Substitutions in a minibinder against a DUF2087 protein

The target is a DUF2087 domain-containing protein from Microbacterium.

Target sequence: MSENSWRGIVAALADDRAREVYAHLVLGDSIDMALAPLSPGRRRRVLDTLQSARLVAPIDGGWRVEAEVFRSALAAVPSAVRPAGVDRFFANGRLTVYPSRAADREAVLAHIAERLMTPGRTVTETEVTEKLAVMVDDPVSMRRHLVDAGLLVRSRDGRVYRLAP

Starting binder sequence: MKYTMTLEHFKNDGFTVYLAVTKDDDGFEYYTFLGSDESYAKDFAKEFQKALDDGGVIKSPESIYEFASKYFDEH

Computed backbone of the complex, before any changes:
Amino acid sequence: MSENSWRGIVAALADDRAREVYAHLVLGDSIDMALAPLSPGRRRRVLDTLQSARLVAPIDGGWRVEAEVFRSALAAVPSAVRPAGVDRFFANGRLTVYPSRAADREAVLAHIAERLMTPGRTVTETEVTEKLAVMVDDPVSMRRHLVDAGLLVRSRDGRVYRLAP
Amino acid sequence: MKYTMTLEHFKNDGFTVYLAVTKDDDGFEYYTFLGSDESYAKDFAKEFQKALDDGGVIKSPESIYEFASKYFDEH
């Protein structure tokens, strides 16, 4: 299942004809009746739409609704895009708990770093501190954590910071 | 309002799925499912691009979906 599979599902059901046929199949109606209003070419495309989006699958004598597709599509979304574990440490975009488990700390630090600044941009210590203050209560400690984790690099003269490569 | 379109594809368990992804000036995305046939998807993309270029044809999210629905009925 691709991380883009949810886009396929939404796009497939945005097609009025595909959505109507899908609804008939969900309700247990005859596929022949569901397709009857459509030209032969349109029928083929609607079935391709529903099948390739994984909403239905062919079986002997008909078509079966694939209800698991929705759960599978949600599970295929990357953890960084779907902030499952890390989201529980934030409220309204601000860190509320600095985790005790190392893996959770790593996820929190990565989440903060990717929102902190554009890769390749160099910023001053004041700018970094101001940006961190939006997301955390103790930006000085967080800046140190990011440097210690190798996610943020301080210049040799200590005047500027950038994201690690 | 200006709209731009890209033809995208991805693998979906043995299918290659084609989408037209249309973006407006505010960055909102509108998806049109084109199925698994590459030549059909490319033919759609050509005709949709002509509609985008002609001005006044694609001017709302509704006109994006209406264009696609008519195309699917005719092709």

Every structure and binding outcome here comes from computation rather than experiment.

1. Q: With the starting binder as the parent sequence, what do E8R in strand 1 and Y31R in strand 3 do? A: Predicted binding is sharply reduced. In the parent, Glu8 forms a salt bridge with target Arg7, and Tyr31 lies against target Trp6, Arg7 and Ala11. The new design cannot be placed reliably on the target. Two added positive charges near Arg7 probably repel it, though neither is tested alone.

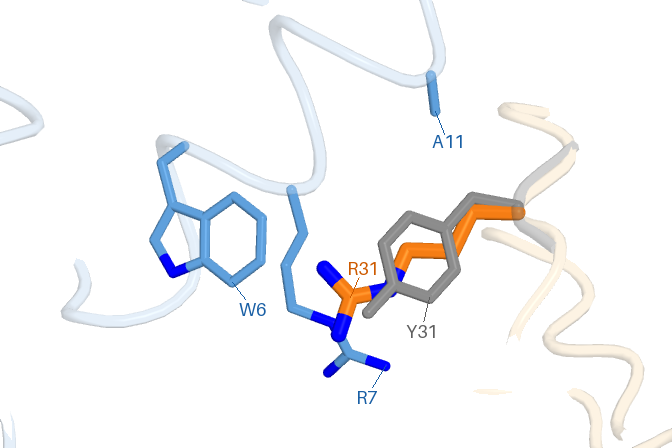
Y31R overlaid on the parent's pose by target Trp6, Arg7 and Ala11, with the old side chain gray, the new orange and target residues blue. Here and below, any dashes link polar atoms that lie close in one sampled model; the description keeps to bonds found in a majority of the models.

2. Q: What about Y31H, together with S69D in helix 2? A: Predicted affinity is higher, and this design becomes the parent sequence. His31 gives up tyrosine's contacts with target Trp6 and Ala11, but stays against Arg7 and hydrogen-bonds to it. Where Ser69 has no consistent partner, Asp69 forms salt bridges with target Arg17 and Arg42. Either substitution, or both, could supply the gain.

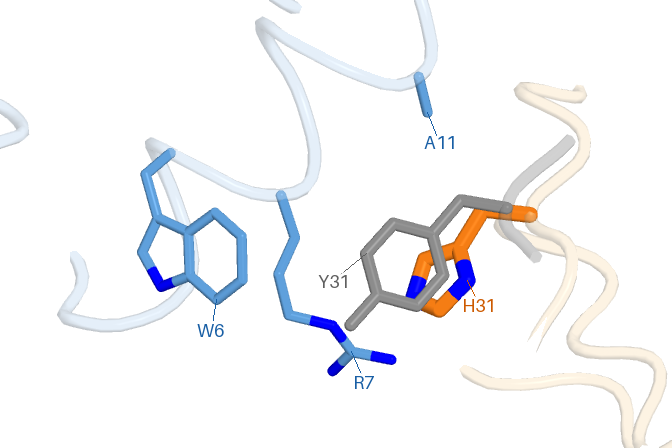
Y31H with target Trp6, Arg7 and Ala11.

3. Q: How does F72V in helix 2 fare? A: The modelled interaction gets weaker. Phe72 rests on target Arg42, while valine touches both Arg42 and Arg45. Binder Asp69 gains a backbone hydrogen bond to Arg42, and binder Asp13 loses its bond to the backbone of target Met1. These mixed changes do not clearly explain the decline.

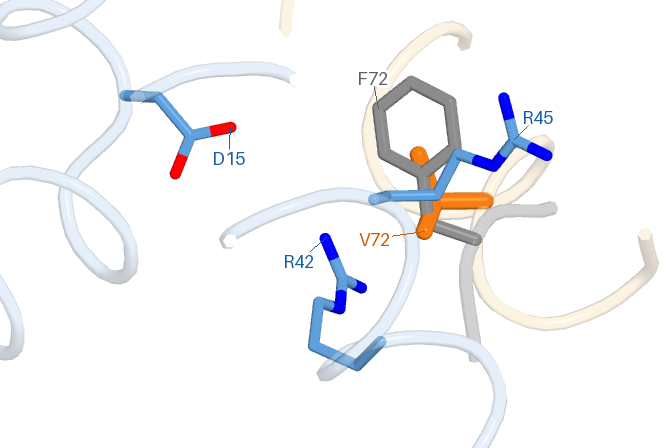
F72V with target Asp15, Arg42 and Arg45.

4. Q: What follows from F15I in strand 2? A: Predicted affinity is lower. The phenylalanine ring spans target Gln51, Ser52 and Arg54, whereas isoleucine keeps no lasting contact. Although still hydrophobic, the shorter, branched side chain apparently lacks the reach.

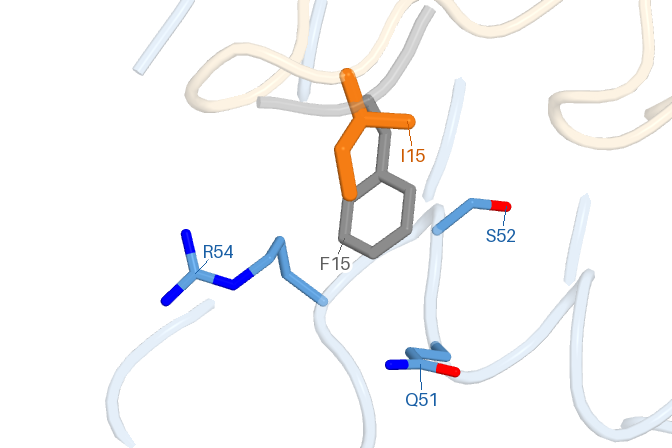
F15I with target Gln51, Ser52 and Arg54.

5. Q: Suppose L19P in strand 2 comes with D73Y in helix 2? A: Predicted binding is greatly reduced, and no dependable complex emerges. In the parent, Leu19 leans on target Arg7 and Asp73 pairs with target Arg42. Tyrosine removes a charge, while proline, lacking a backbone NH, may disrupt the strand. Their effects are not separated here.

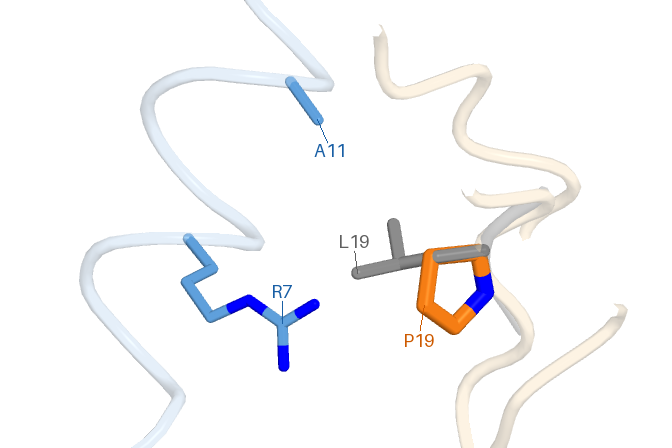
L19P overlaid on the parent's pose, with target Arg7 and Ala11.

6. Q: What does F15M do in strand 2? A: The modelled interaction gets much weaker. Methionine keeps the ring's contact with target Ser52 but not with Gln51 or Arg54, and binder Ser36 loses its hydrogen bonds to target Asp48. Together with F15I, this suggests that the patch needs a broad, flat side chain.

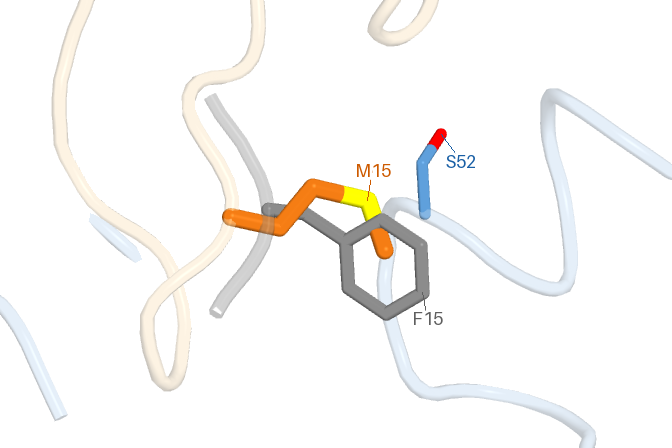
F15M with target Ser52, the parent overlaid on the new pose.

7. Q: And N12D in strand 1, with D73E in helix 2? A: Predicted binding is reduced. Asp12 keeps asparagine's hydrogen bond to target Ser5, but trades the one to the Ser52 backbone for a backbone hydrogen bond with Arg54. Glu73 retains the salt bridge to target Arg42 and adds a hydrogen bond to Ser39. The cost may lie elsewhere: binder Phe15, Val17 and Ser36 lose contacts, and binder Asp69 sits near the like charge of target Asp15.

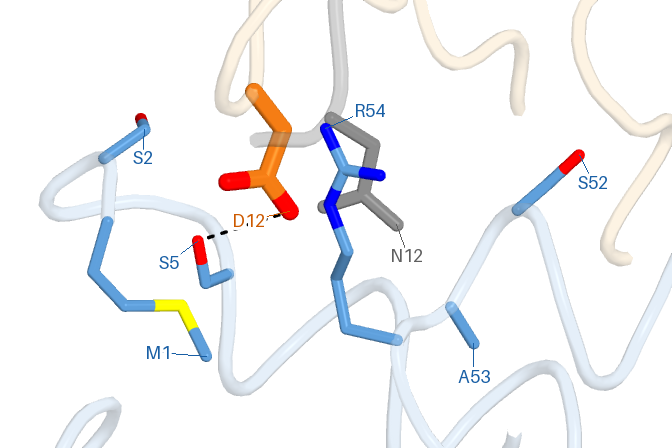
N12D with target Ser5, Ser52, Arg54 and their neighbours.

8. Q: What is the effect of F33K in strand 3? A: Predicted affinity is far lower. Phe33 covers a patch of small target residues: Gly8, Ala11, Ala12, Thr49, Ser52 and Ala53. With lysine, the binder's placement becomes uncertain, plausibly because burying a charge on this uncharged surface is costly.

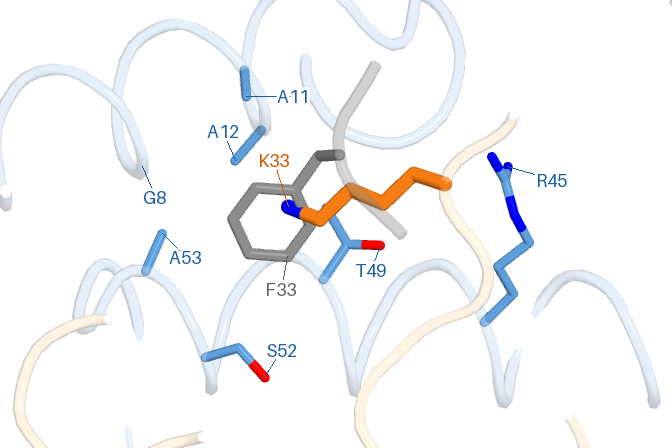
F33K with target Gly8, Ala11, Ala12, Thr49 and surrounding residues.

9. Q: How do D13N in a loop and V17L in strand 2 work together? A: They make the modelled interaction much weaker. Asp13 hydrogen-bonds to the target's Met1 backbone and touches Arg54, while Asn13 meets Ser2 instead. Binder residue 17 moves from target Ser52 to Ala11 and Thr49. The whole binder shifts, breaking its Glu8 salt bridge and pulling its Phe10 off target Asn4 and Ser5. Leucine's bulk, the lost charge or both could be responsible.

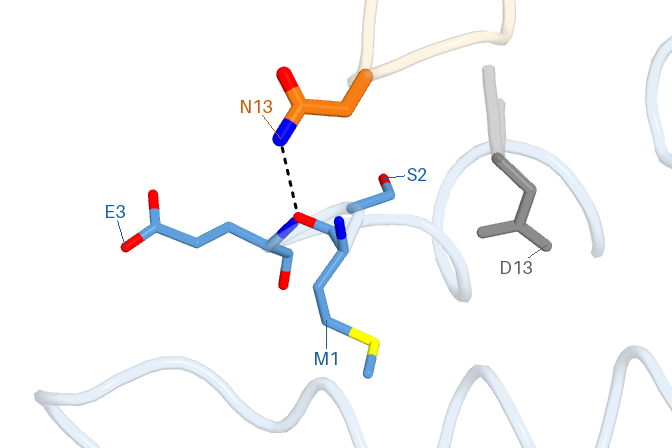
D13N with target Met1, Ser2 and Glu3, the parent overlaid on the new pose.

10. Q: What happens with F33V and the loop substitution D37Y? A: Predicted binding is heavily reduced. Of the patch under Phe33, valine reaches only target Ala11 and Thr49. Tyr37 settles against target Asp48, which Asp37 only grazes. The binder also moves, separating its Leu19 from target Arg7 and breaking its Asp13 bond to target Met1. Neither substitution can be blamed alone.

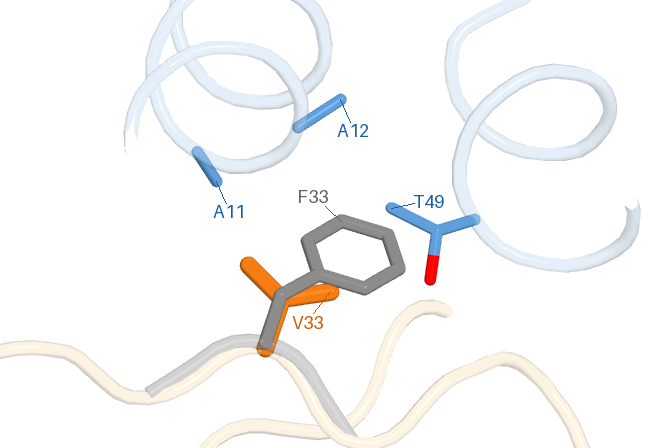
F33V with target Ala11, Ala12 and Thr49, the parent overlaid on the new pose.

11. Q: Where do H31K in strand 3 and F72D in helix 2 lead? A: Predicted affinity is much lower, with no trustworthy bound arrangement. In the parent, His31 hydrogen-bonds to target Arg7 and Phe72 lies on target Arg42. Lysine may repel Arg7, and aspartate may be repelled by nearby target Asp15.

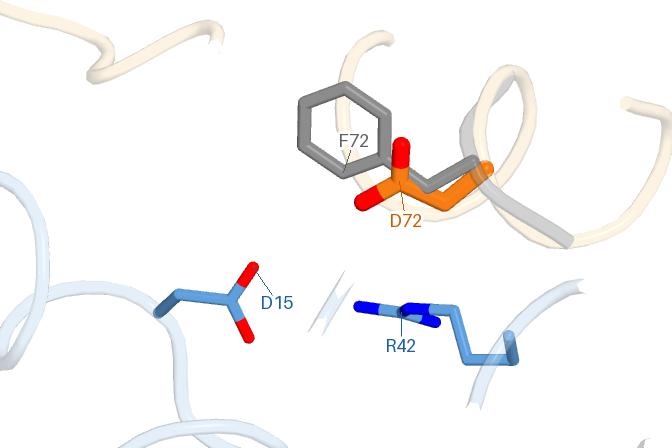
F72D overlaid on the parent's pose, with target Asp15 and Arg42.

12. Q: What does F33P do in strand 3? A: Predicted binding is essentially unchanged, and the parent sequence stays. Proline keeps target Ala11, Ala12 and Thr49 but gives up Gly8, Ser52 and Ala53, while binder Asp69 loses its salt bridge to target Arg17. Proline often damages strands, yet it seems tolerated here, and the aromatic ring appears dispensable.

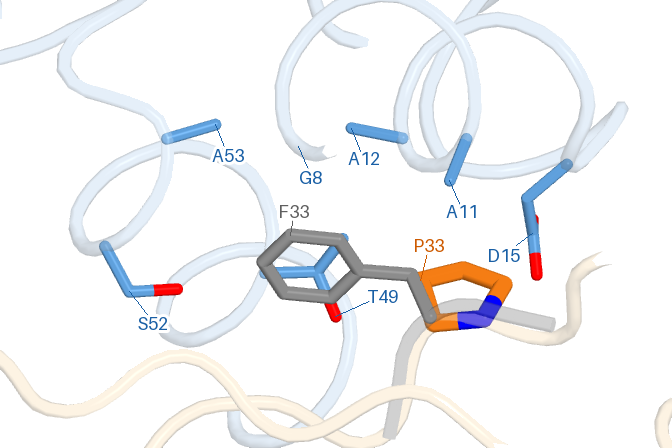
F33P with target Ala11, Ala12, Thr49 and their neighbours.

13. Q: And F33A combined with D73Y? A: Predicted binding is again about unchanged, and neither substitution is kept. Ala33 touches only Ala11 of the target patch, and Tyr73 loses the salt bridge to target Arg42 without finding another partner. This tolerance hints that L19P is the main problem in design 5, and that a smaller residue 33 does not by itself explain design 10.

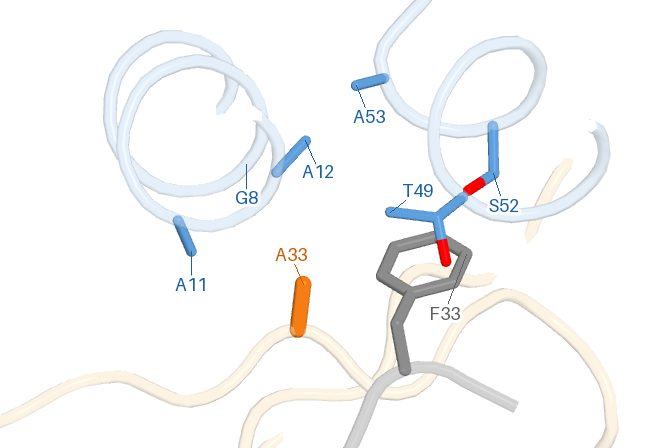
F33A with target Gly8, Ala11, Ala12, Thr49, Ser52 and Ala53.

14. Q: What comes of D37F in the loop and F72K in helix 2? A: The modelled interaction gets stronger, and both substitutions enter the parent sequence. Phe37 rests against target Asp48, replacing a glancing approach between like charges. Lys72 preserves phenylalanine's contact with target Arg42 and adds a salt bridge to Asp15. Better charge matching at either site may outweigh the loss of binder Asp69's bridge to target Arg17.

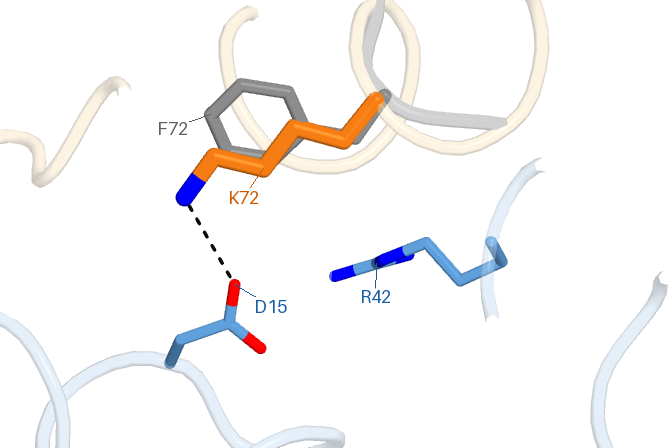
F72K with target Asp15 and Arg42, the previous parent overlaid on the new pose.

15. Q: How about V17Y in strand 2 with G27Q in strand 3? A: Predicted binding is severely reduced, and the complex cannot be modelled with confidence. Val17 sits against target Ser52, while Gly27 has no regular target contact. Tyrosine may be too large for the space, although replacing glycine could also disturb the binder's fold.

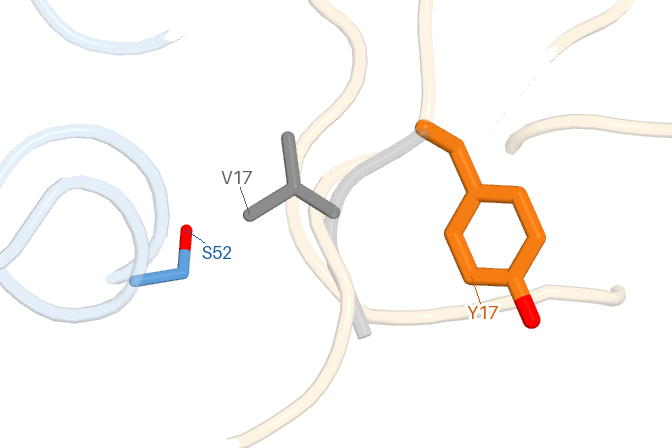
V17Y overlaid on the parent's pose, with target Ser52.

16. Q: What is the result of F33N in strand 3? A: Predicted binding is improved, making this the new parent sequence. Asparagine gives up the ring's contacts with target Ser52 and Ala53, keeps Ala11, Ala12 and Thr49, and hydrogen-bonds to the Gly8 backbone. A compact, neutral amide may suit a surface whose small side chains leave the backbone accessible. Elsewhere, binder His31 gains packing against target Arg7, and binder Asp13 loses packing against target Arg54.

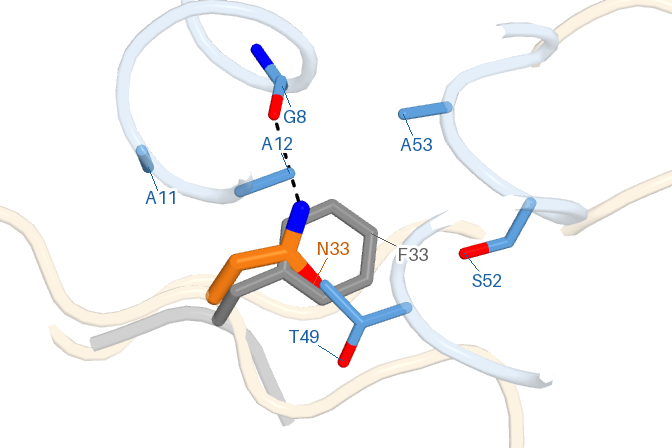
F33N with target Gly8, Ala11, Ala12, Thr49, Ser52 and Ala53.

17. Q: How does L19E in strand 2 turn out? A: Predicted affinity is far lower. Glutamate replaces leucine's packing against target Arg7 with a salt bridge, which looks attractive in isolation. However, binder Phe10 slides from target Ser2 and Ser5 to Arg7 and Gly8, and binder Asp13 loses its bond to target Met1. The new pairing seems to come at the expense of the hold on the target's N-terminus.

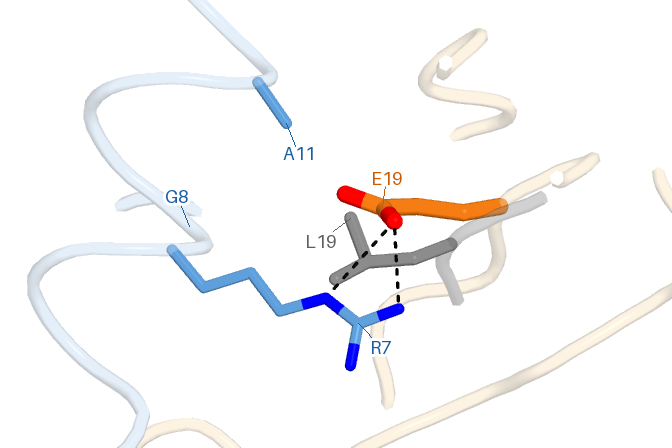
L19E with target Arg7, Gly8 and Ala11.

18. Q: What do D25E in a loop and D73E in helix 2 bring? A: They leave predicted binding roughly unchanged and are not carried forward. Asp25 has no stable partner, and Glu25 merely brushes target Ser100. Glu73 keeps the salt bridge to target Arg42 and adds a hydrogen bond to Ser39, with no evident benefit. This points to N12D as the likelier liability in design 7.

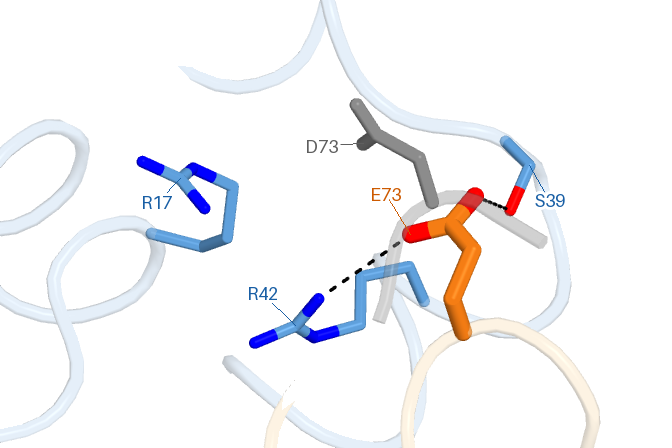
D73E with target Arg17, Ser39 and Arg42.

The best overall is design 16, carrying Y31H, F33N, D37F, S69D and F72K. Its interface is modelled with confidence, and its predicted affinity is far higher than the starting binder's.

Final binder sequence: MKYTMTLEHFKNDGFTVYLAVTKDDDGFEYHTNLGSFESYAKDFAKEFQKALDDGGVIKSPESIYEFADKYKDEH

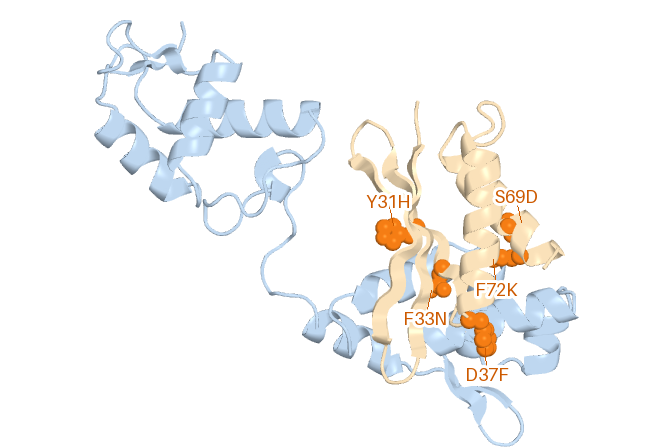
The final complex, with the target pale blue, the binder pale orange and side chains that differ from the start as orange spheres.

What does this target want from a binder? Along the binder's strands, the predictions favor an aromatic ring at 15, a compact valine at 17 and a neutral residue at 33, preferably asparagine bonding to the target's Gly8 backbone. They favor surrounding target Arg7 with binder Glu8, Leu19 and His31, while binder Phe10, Asn12 and Asp13 hold the target's N-terminal region.

Beyond the sheet, they favor binder Ser36 and Phe37 against target Asp48, an acid at 69 facing target Arg42, and lysine at 72 reaching target Asp15. The gains at 31, 37, 69 and 72 come from paired substitutions, so individual credit is uncertain. Binder position 73 appears tolerant.

The predictions argue against lysine at 33, isoleucine or methionine at 15, glutamate at 19 and valine at 72. Less directly, they disfavor positive charges beside target Arg7, extra bulk at binder position 17 and proline at 19. A new contact appears to be a poor bargain when it displaces the binder from those it already has.